Student: The site has a prominent arginine at the end of a helix, with an antibody loop resting against it. It belongs to the photolyase/cryptochrome alpha/beta domain of Cryptochrome DASH from Natronomonas pharaonis.

The target sequence is: DTAVVWFRDDLRVTDNPTLADAVAAAETVIPVYTFDPDRYTESEYGPPKTGGHRAVFRRQAVADLRASLRDRGGDLLVRSGRPATVVPELAQRAGADAVYAQTKPATEERRRAADVASALDDAGIALRQRWTHTL

The starting antibody Fv is: VH: QVQLVQSGAEVKKPGASVKVSCKASGYTFTEYSINWMRQAPGQGLEWMGWINPYRGKPKYADKFQGRVTFTLDTSISTAYMELSRLRSDDTAVYYCARPLELFGPLHYWGQGTLVTVSS VL: DVVMTQSPLSLPVTLGQPASISCRSSQSLLNLFGNNNLHWYLQKPGQSPQLLIYKASIRASGVPDRFSGSGSGTDFTLKISRVEAEDVGVYYCMQDLYQPRTFGQGTKLEIK

The predicted pose of the binder on its target:
């Protein structure tokens, strides 16, 4: 079995129920993160300096996640693009049985997850979501 | 140090069952899968399947589906493999193993348990 | 299932000489990250398998540098630059990219 883990705001290896579920379910796990261009356009409107630092902080967190995964024998696929395009494409290329992701409550994030779920369903791939505590 | 210590050798008759234990120490048992392999005398290694203590649902190689059961006792950090309806060609050394890291190759192996099936 | 084919199956080697073992897989083992899910094990007489090389070319901790691995995709090689008496045993390649995990048939290395 092969599982994709779509990292959203849960950018950590430890204390990550989404990652733990995928590792428990599949022999092969493909961690994925995508920088959604629509989100980063919004963050450029932030307050001077402070808004810019959020974008830099996000890039640093993703780099730290990749390093942590590499330290544990894994890796992270990092892409730029809409999750509904990127995640299903990678899941199909990997031959994944399921995609695992954090549940996020905000309206825009629920919409992104619904779009991803719809595209995965068209390919016969399940989207499995869990609440995780974002650190 | 990570260790996997298996139960002792067994002699069984065809049609019986055998249950091999694998006691883990030196790490947090629930963080890593336990994989089971076997090796018939003079033959190569064959993967039988795996179980992850976090969720407890085992995965079996198709060849063993229906005859093998993997279980756990997390209170004593022990994994079990039970093989039923034994045949003479189930004579083998059975190994448990754990990955090197969360995503790594199998690295920590038990010492093996010889199961002999003879009439 | 992915078939792993080793060559040779029997390898008598003079002490101090090099040895080379080939492993070919029926499918590419190159993953989406650009790494190969191909690993090498040594099973010494009477012992459990021990990891030698993982991801085709990375030596496991404590493995002497006379062991090296190379290759990508479907063709992989394990080399021992100078065989020592402690290297006797059966060498296995194993893939863990596809389910089920599968091993090669083994290569028995002996000192002539």
């Amino acid at each position: 079995d092969t599982a994709v883990v779509w990292f959203r705001d849960d950018l950590r290896v430890t204390d990550n129920p989404t990652l733990a579920d995928a590792v428990a379910a599949a022999e092969t796990v493909i961690p994925v993160y995508t920088f959604d261009p629509d989100r980063y356009t919004e963050s450029e409107y932030g307050p001077p300096k402070t808004g810019g630092h959020r974008a830099v902080f996000r890039r640093q967190a993703v780099a730290d996640l990749r390093a942590s995964l590499r330290d544990r024998g894994g890796d992270l696929l990092v892409r730029s693009g809409r999750p509904a395009t990127v995640v299903p494409e990678l899941a199909q290329r990997a031959g994944a049985d399921a995609v695992y992701a954090q549940t996020k409550p905000a309206t825009e994030e629920r919409r992104r997850a619904a779009d991803v779920a719809s595209a995965l369903d068209d390919a016969g791939i399940a989207l499995r979501q869990r609440w995780t505590h974002t650190l | 140090q990570v260790q996997l210590v298996q139960s002792g050798a067994e002699v069984k008759k065809p049609g019986a069952s055998v249950k091999v234990s694998c006691k883990a120490s030196g790490y947090t048992f629930t963080e890593y899968s336990i994989n089971w392999m076997r090796q018939a005398p003079g033959q190569g290694l064959e993967w039988m399947g795996w179980i992850n203590p976090y969720r407890g649902k085992p995965k079996y190689a198709d060849k063993f589906q229906g005859r093998v059961t993997f279980t756990l006792d997390t209170s004593i950090s022990t994994a079990y493999m039970e093989l039923s309806r034994l045949r003479s060609d189930d004579t083998a050394v059975y190994y448990c193993a754990r990955p090197l890291e969360l995503f790594g190759p199998l690295h920590y192996w038990g010492q093996g348990t010889l199961v002999t099936v003879s009439s | 299932d992915v078939v792993m084919t080793q060559s040779p199956l029997s390898l008598p080697v003079t002490l101090g000489q090099p040895a080379s073992i080939s492993c070919r897989s029926s499918q590419s083992l190159l993953n989406l990250f650009g790494n190969n899910n191909l690993h090498w094990y040594l099973q010494k007489p009477g012992q459990s398998p021990q990891l030698l090389i993982y991801k085709a070319s990375i030596r496991a901790s404590g493995v002497p540098d006379r062991f090296s691995g190379s290759g990508s995709g479907t063709d992989f090689t394990l080399k021992i630059s100078r065989v020592e008496a402690e290297d006797v045993g059966v060498y296995y390649c194993m893939q863990d990219l596809y389910q089920p995990r599968t091993f090669g048939q083994g290569t028995k290395l002996e000192i002539k």

How do they fit together?

Tutor: That arginine is the target's Arg72. Heavy-chain Phe103, in CDR-H3, makes a backbone hydrogen bond with it and nestles against the target's Val23, Val29 and Leu69. CDR-H2 covers an alanine-rich helix and the loop after it, while CDR-L1 lies against the target's Ile30 and Leu77. All structures and binding outcomes here come from computer prediction, with no laboratory measurement. Numbering is sequential along each chain, and each design is built on the best so far, called the reference.

Student: Do heavy-chain Asn52Leu and Tyr54Lys, with light-chain Gln99Ser, improve or worsen binding?

Tutor: Neither; the prediction looks neutral, so the start remains the reference. The leucine touches the target's Ala24 just as the asparagine does, while the lysine gives up the tyrosine's contact with Ala20. The shorter serine no longer reaches the backbone of the target's Asp1, but hydrogen-bonds to Glu27. These gains and losses may cancel.

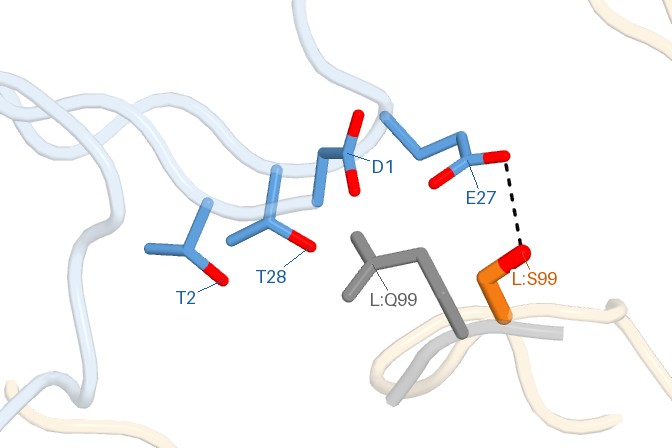
Light-chain Gln99Ser, with the old side chain in gray, the new one in orange, and the target's Asp1, Thr2, Glu27 and Thr28 in blue. In every panel, a dashed line is a polar contact in that particular model; the text follows the consensus of the predictions, so the two can differ.

Student: What is the expected effect of heavy-chain Trp50Leu with light-chain Leu32Trp and Gln99Glu?

Tutor: They are expected to diminish binding greatly, and none is kept. The model cannot place this antibody reliably, so there are no new contacts to inspect. Possible causes are losing the broad ring against the target's Ala26 and Glu27, crowding its Leu77 and Ala94, or putting a negative charge beside its Glu27. This design cannot separate them.

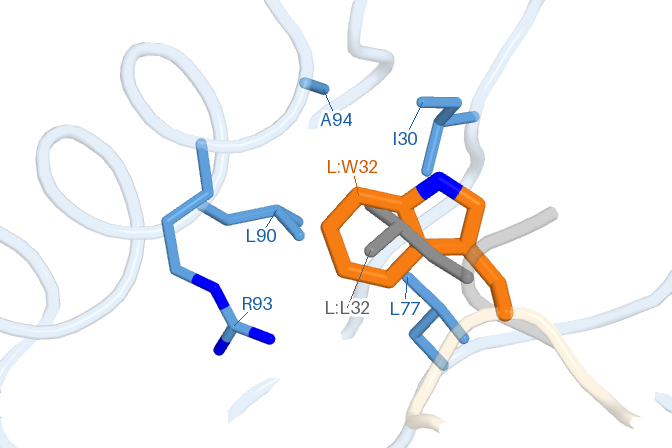
Light-chain Leu32Trp, with the target's Ile30, Leu77, Leu90, Arg93 and Ala94.

Student: I'm thinking about just heavy-chain Asn52Leu and light-chain Gln99Ser. Worth it?

Tutor: Probably not; binding is predicted to fall, so the reference stands. The leucine spreads from the target's Ala24 to Val23 and Ala25, and the serine again trades a hydrogen bond with Asp1 for one with Glu27. Elsewhere, heavy-chain Tyr54 leaves the target's Ala20, and light-chain Leu97 loses its backbone bond to Thr28. The contacts don't clearly explain why this pair fares worse without heavy-chain Tyr54Lys.

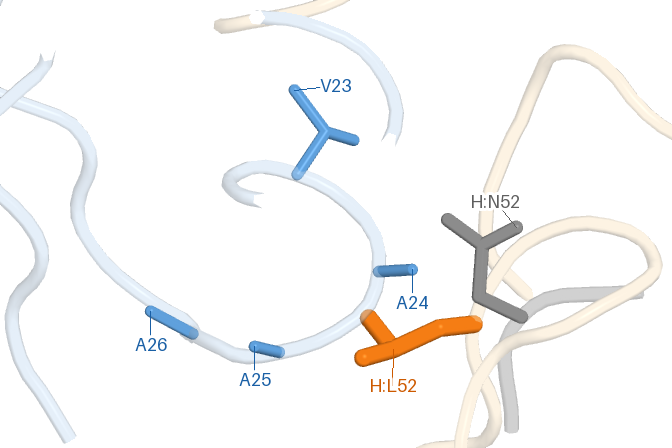
Heavy-chain Asn52Leu, with the target's Val23, Ala24, Ala25 and Ala26.

Student: What would you expect heavy-chain Asn35Arg to do to the strength of binding?

Tutor: Probably strengthen it, by the prediction, and this becomes the reference. Neither side chain at this CDR-H1 position touches the target consistently, so the effect may be indirect. Heavy-chain Glu101 gains a salt bridge with the target's Arg72, and light-chain Leu97 loses its bond to Thr28, but neither change establishes a cause.

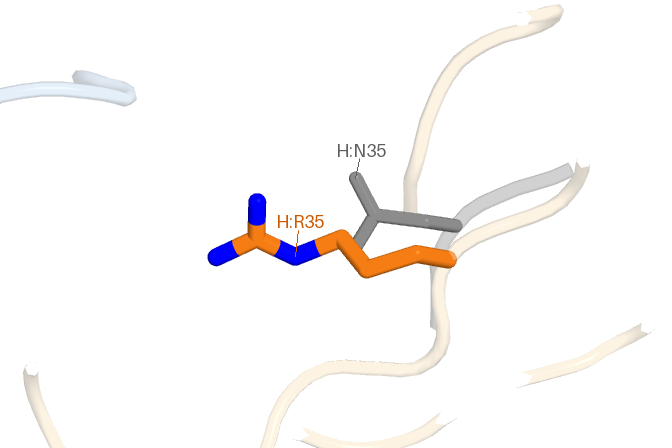
Heavy-chain Asn35Arg, with no target residue close enough to be drawn.

Student: Does heavy-chain Glu101Leu improve or worsen binding?

Tutor: Neither; it looks neutral in the model, and the glutamate stays. Leucine still rests against the target's Arg72 but cannot form the salt bridge. That suggests the charge pair adds little, as is common where water competes for charged groups.

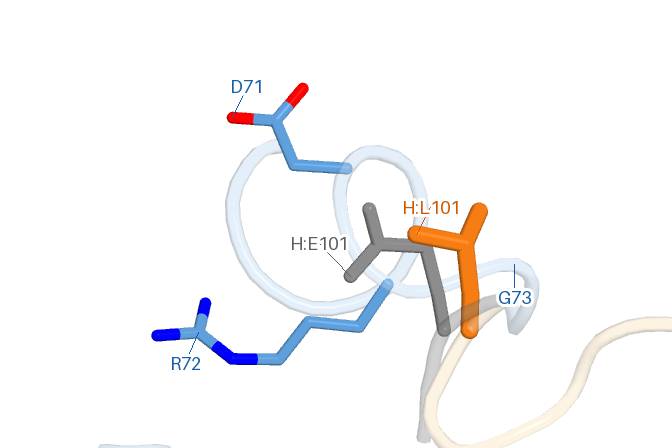
Heavy-chain Glu101Leu, with the target's Asp71, Arg72 and Gly73.

Student: What effect is expected from heavy-chain Asn52Tyr with light-chain Gln99Ser?

Tutor: They are expected to enhance binding slightly, and both join heavy-chain Arg35 in the reference. The tyrosine covers the target's Val23 as well as Ala24, a small nonpolar surface that plausibly suits a ring. The serine keeps the hydrogen bonds that glutamine makes in the previous reference to the target's Glu27 and Asp1 backbone, but drops the one to Thr28. The salt bridge to Arg72 also disappears. Neither mutation can take the credit alone.

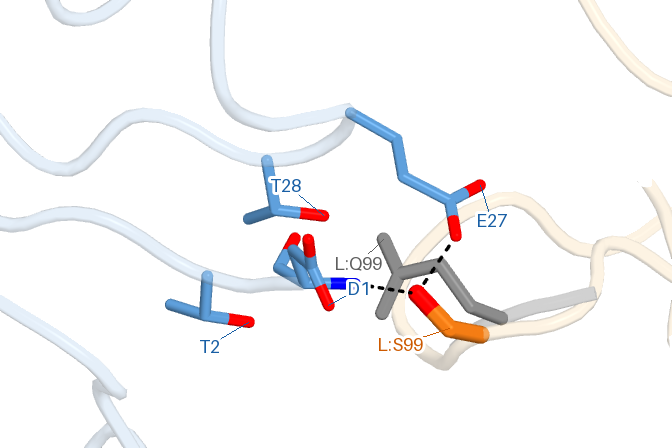
Light-chain Gln99Ser, with the target's Asp1, Thr2, Glu27 and Thr28.

Student: Is heavy-chain Tyr52Lys worth making?

Tutor: Probably not; predicted binding falls, and the tyrosine stays. Lysine still touches the target's Val23 and Ala24 and adds hydrogen bonds to the backbone of Val23 and Ala26. However, heavy-chain Trp50 loses the target's Ala25, and heavy-chain Tyr54 shifts from Ala20 to Ala24. The new bonds may not repay the cost of stripping water from a charge beside this nonpolar patch.

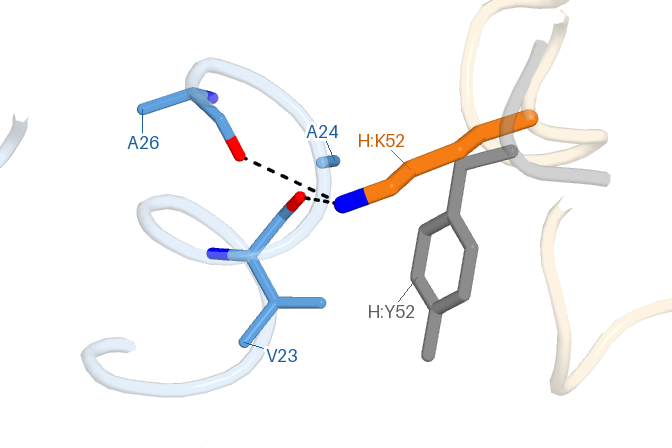
Heavy-chain Tyr52Lys, with the target's Val23, Ala24 and Ala26.

Student: What would light-chain Leu32Met do to binding, if anything?

Tutor: Probably nothing, according to the model, so the leucine remains. Both side chains lie against the target's Leu77, Arg93 and Ala94, and the longer methionine also reaches Leu90. This part of CDR-L1 seems to be served equally by either medium-sized hydrophobic residue.

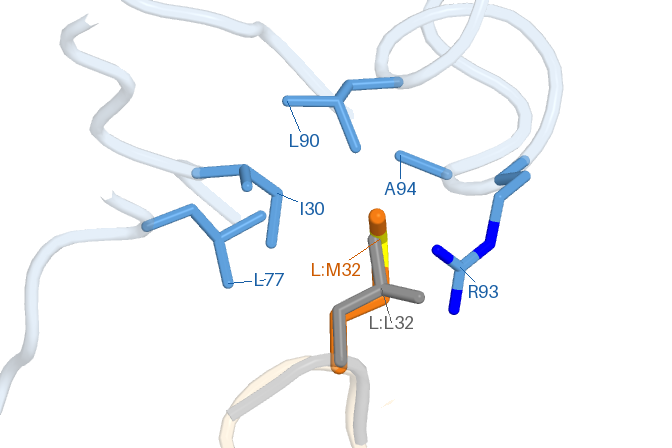
Light-chain Leu32Met, with the target's Ile30, Leu77, Leu90, Arg93 and Ala94.

Student: Can you tell me whether heavy-chain Trp50Val improves or worsens binding?

Tutor: It worsens predicted binding sharply and is not kept. Tryptophan spans the target's Ala25, Ala26 and Glu27, where the helix runs into a loop, whereas valine reaches only Glu27. A small branched side chain apparently cannot replace that broad, flat surface. This also makes heavy-chain Trp50Leu a plausible contributor to the earlier large drop, without clearing its companions.

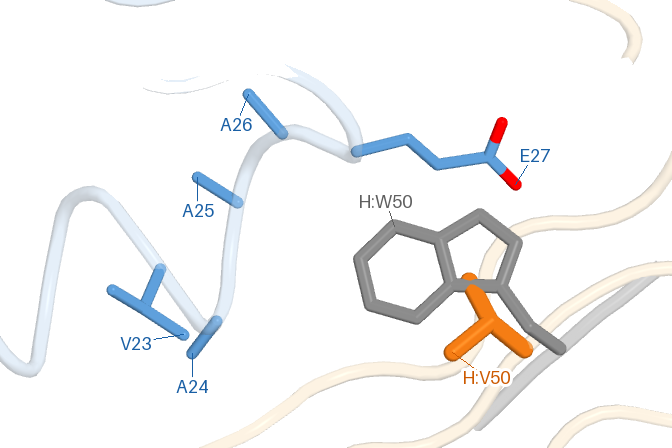
Heavy-chain Trp50Val, with the target's Val23 through Glu27.

Student: What is the expected effect of heavy-chain Tyr54Leu with light-chain Ser99Arg?

Tutor: They are expected to diminish binding, so the reference holds. Leucine only grazes the target's Ala20, where tyrosine rests against it. Arginine keeps the bond to the target's Asp1 backbone and adds a hydrogen bond to Thr2 and a salt bridge with Asp97, but loses serine's hydrogen bond to Glu27. Either mutation could be responsible, and added contacts evidently don't guarantee a better prediction.

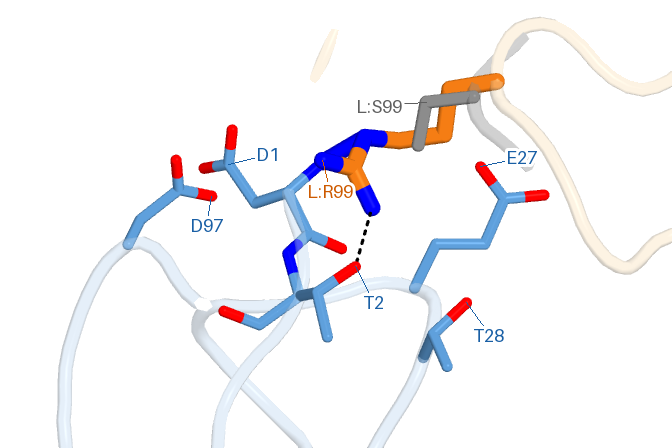
Light-chain Ser99Arg, with the target's Asp1, Thr2, Glu27, Thr28 and Asp97.

Student: How about heavy-chain Tyr54Lys and Arg55Ser? Worth it?

Tutor: Not for binding; no change is expected, and neither is carried forward. The lysine just brushes the target's Ala20, and the serine hardly meets Ala24. Removing the arginine sacrifices a salt bridge with the target's Asp21 but also takes a positive charge away from its Arg130, and those effects may offset each other. The ring of heavy-chain Tyr54 seems dispensable in this combination.

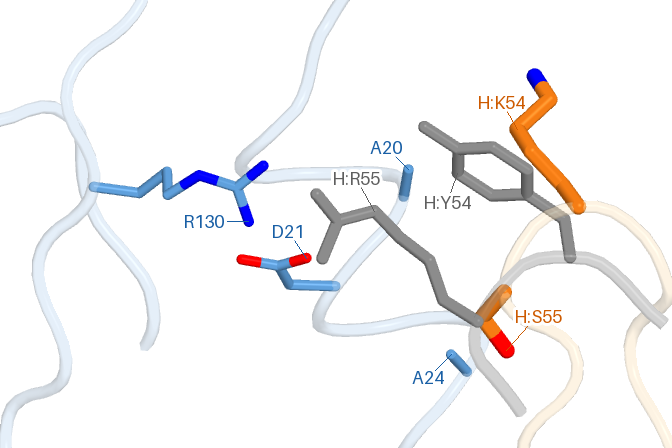
Heavy-chain Arg55Ser and Tyr54Lys, with the target's Ala20, Asp21, Ala24 and Arg130.

Student: What would you expect heavy-chain Glu101Leu to do on the present reference?

Tutor: Probably nothing; computed binding is about the same, and the reference is unchanged. Here the glutamate touches the target's Arg72 without a salt bridge. Leucine preserves that contact and extends to Gly73, with no evident benefit.

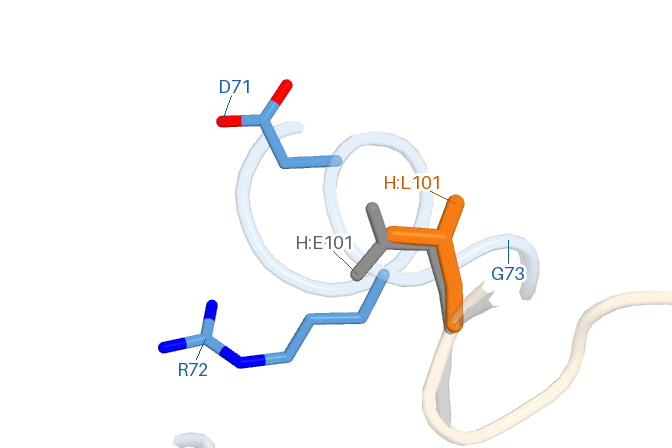
Heavy-chain Glu101Leu, with the target's Asp71, Arg72 and Gly73.

Student: Does light-chain Phe33Trp improve or worsen binding?

Tutor: It worsens it in the prediction, so phenylalanine stays. That ring sits against the target's Ile30, Asp75, Leu76 and Leu77. Tryptophan keeps all of these and adds Pro31, so the contacts alone don't explain the decline. The larger ring may simply fit less comfortably.

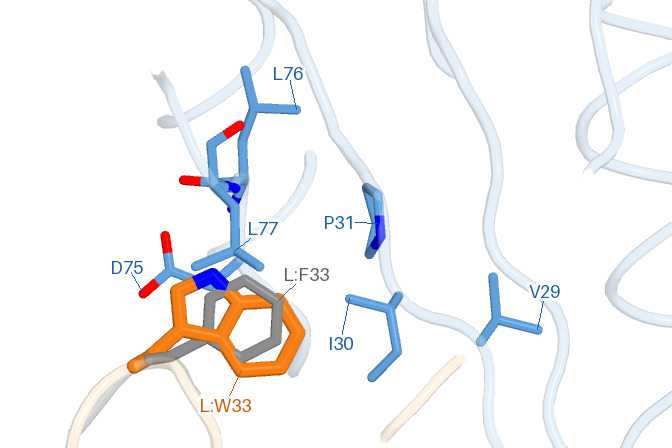
Light-chain Phe33Trp, with the target's Val29 through Pro31 and Asp75 through Leu77.

Student: What should I expect from heavy-chain Tyr52Leu with Glu101Gln?

Tutor: They are expected to have no real effect, and neither is kept. Leucine covers the target's Val23 and Ala24 as tyrosine does. Glutamine stays against the target's Arg72, touches Gly73 and hydrogen-bonds to the Asp71 backbone. Both positions may tolerate these replacements, though opposing effects could be hidden in the pair.

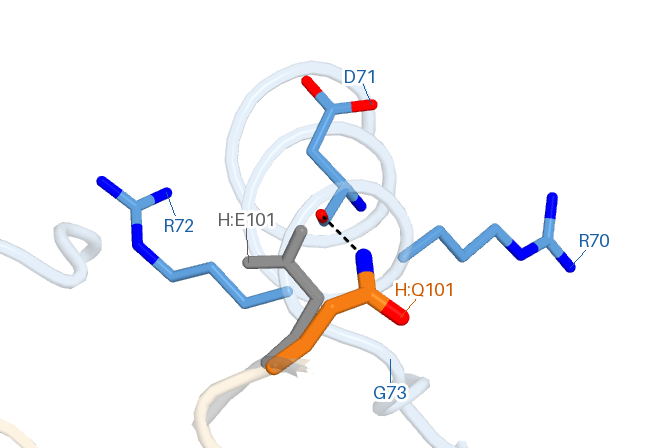
Heavy-chain Glu101Gln, with the target's Arg70, Asp71, Arg72 and Gly73.

Student: I'm thinking about heavy-chain Arg55Ile, Pro99Arg and Glu101Leu. Worth it?

Tutor: Probably, yes. A gain in binding is predicted, and all three enter the reference. Isoleucine lies against the target's Ala20 and Ala24, replacing the arginine's mix of attraction to Asp21 and repulsion from Arg130. The new arginine in CDR-H3 hydrogen-bonds to the target's Glu27 backbone, whereas proline makes no lasting contact. Leucine again covers the target's Arg72 and Gly73. Since it is neutral alone, the gain probably involves one or both of the other mutations, or the combination.

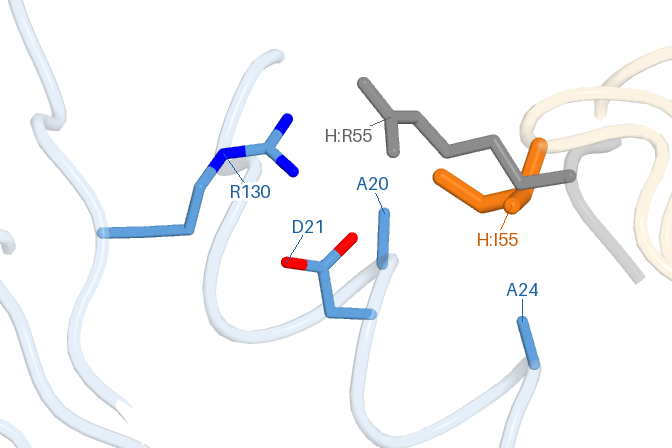
Heavy-chain Arg55Ile, with the target's Ala20, Asp21, Ala24 and Arg130.

Student: Which design is best overall?

Tutor: That one, with a confidently modelled interface and predicted binding far better than the start's. It carries heavy-chain Asn35Arg, Asn52Tyr, Arg55Ile, Pro99Arg and Glu101Leu, plus light-chain Gln99Ser.

Its sequence is: VH: QVQLVQSGAEVKKPGASVKVSCKASGYTFTEYSIRWMRQAPGQGLEWMGWIYPYIGKPKYADKFQGRVTFTLDTSISTAYMELSRLRSDDTAVYYCARRLLLFGPLHYWGQGTLVTVSS VL: DVVMTQSPLSLPVTLGQPASISCRSSQSLLNLFGNNNLHWYLQKPGQSPQLLIYKASIRASGVPDRFSGSGSGTDFTLKISRVEAEDVGVYYCMQDLYSPRTFGQGTKLEIK

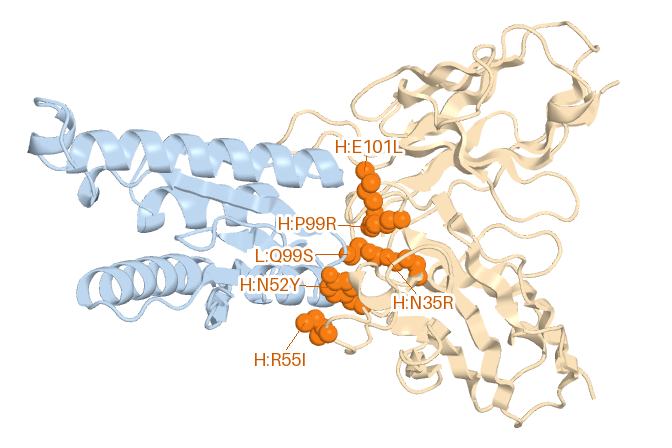
The whole final complex, with the target in pale blue, the binder in pale orange, and the side chains that differ from the start as orange spheres.

Student: So what does this target want from a binder?

Tutor: The predictions favor aromatic rings of particular sizes: heavy-chain Trp50 across the target's Ala24 to Glu27, and light-chain Phe33 against its Ile30 and Asp75 to Leu77. Heavy-chain Phe103 also looks central beside the target's Arg72, though no mutation tests it.

They favor uncharged packing on the alanine-rich helix, from heavy-chain Tyr52 and Ile55, and hydrogen bonds around the target's Glu27, from heavy-chain Arg99 and light-chain Ser99, although those gains all come in combinations. Heavy-chain Arg35 helps by itself, for unclear reasons. There is more freedom at heavy-chain position 101, which accepts glutamate, leucine and apparently glutamine, and at light-chain position 32, which accepts leucine or methionine.

The predictions argue against shrinking heavy-chain Trp50, putting lysine at heavy-chain position 52, or enlarging light-chain Phe33. Charged residues at light-chain position 99 also deserve caution, since they appear only in poorer designs, though always alongside other mutations.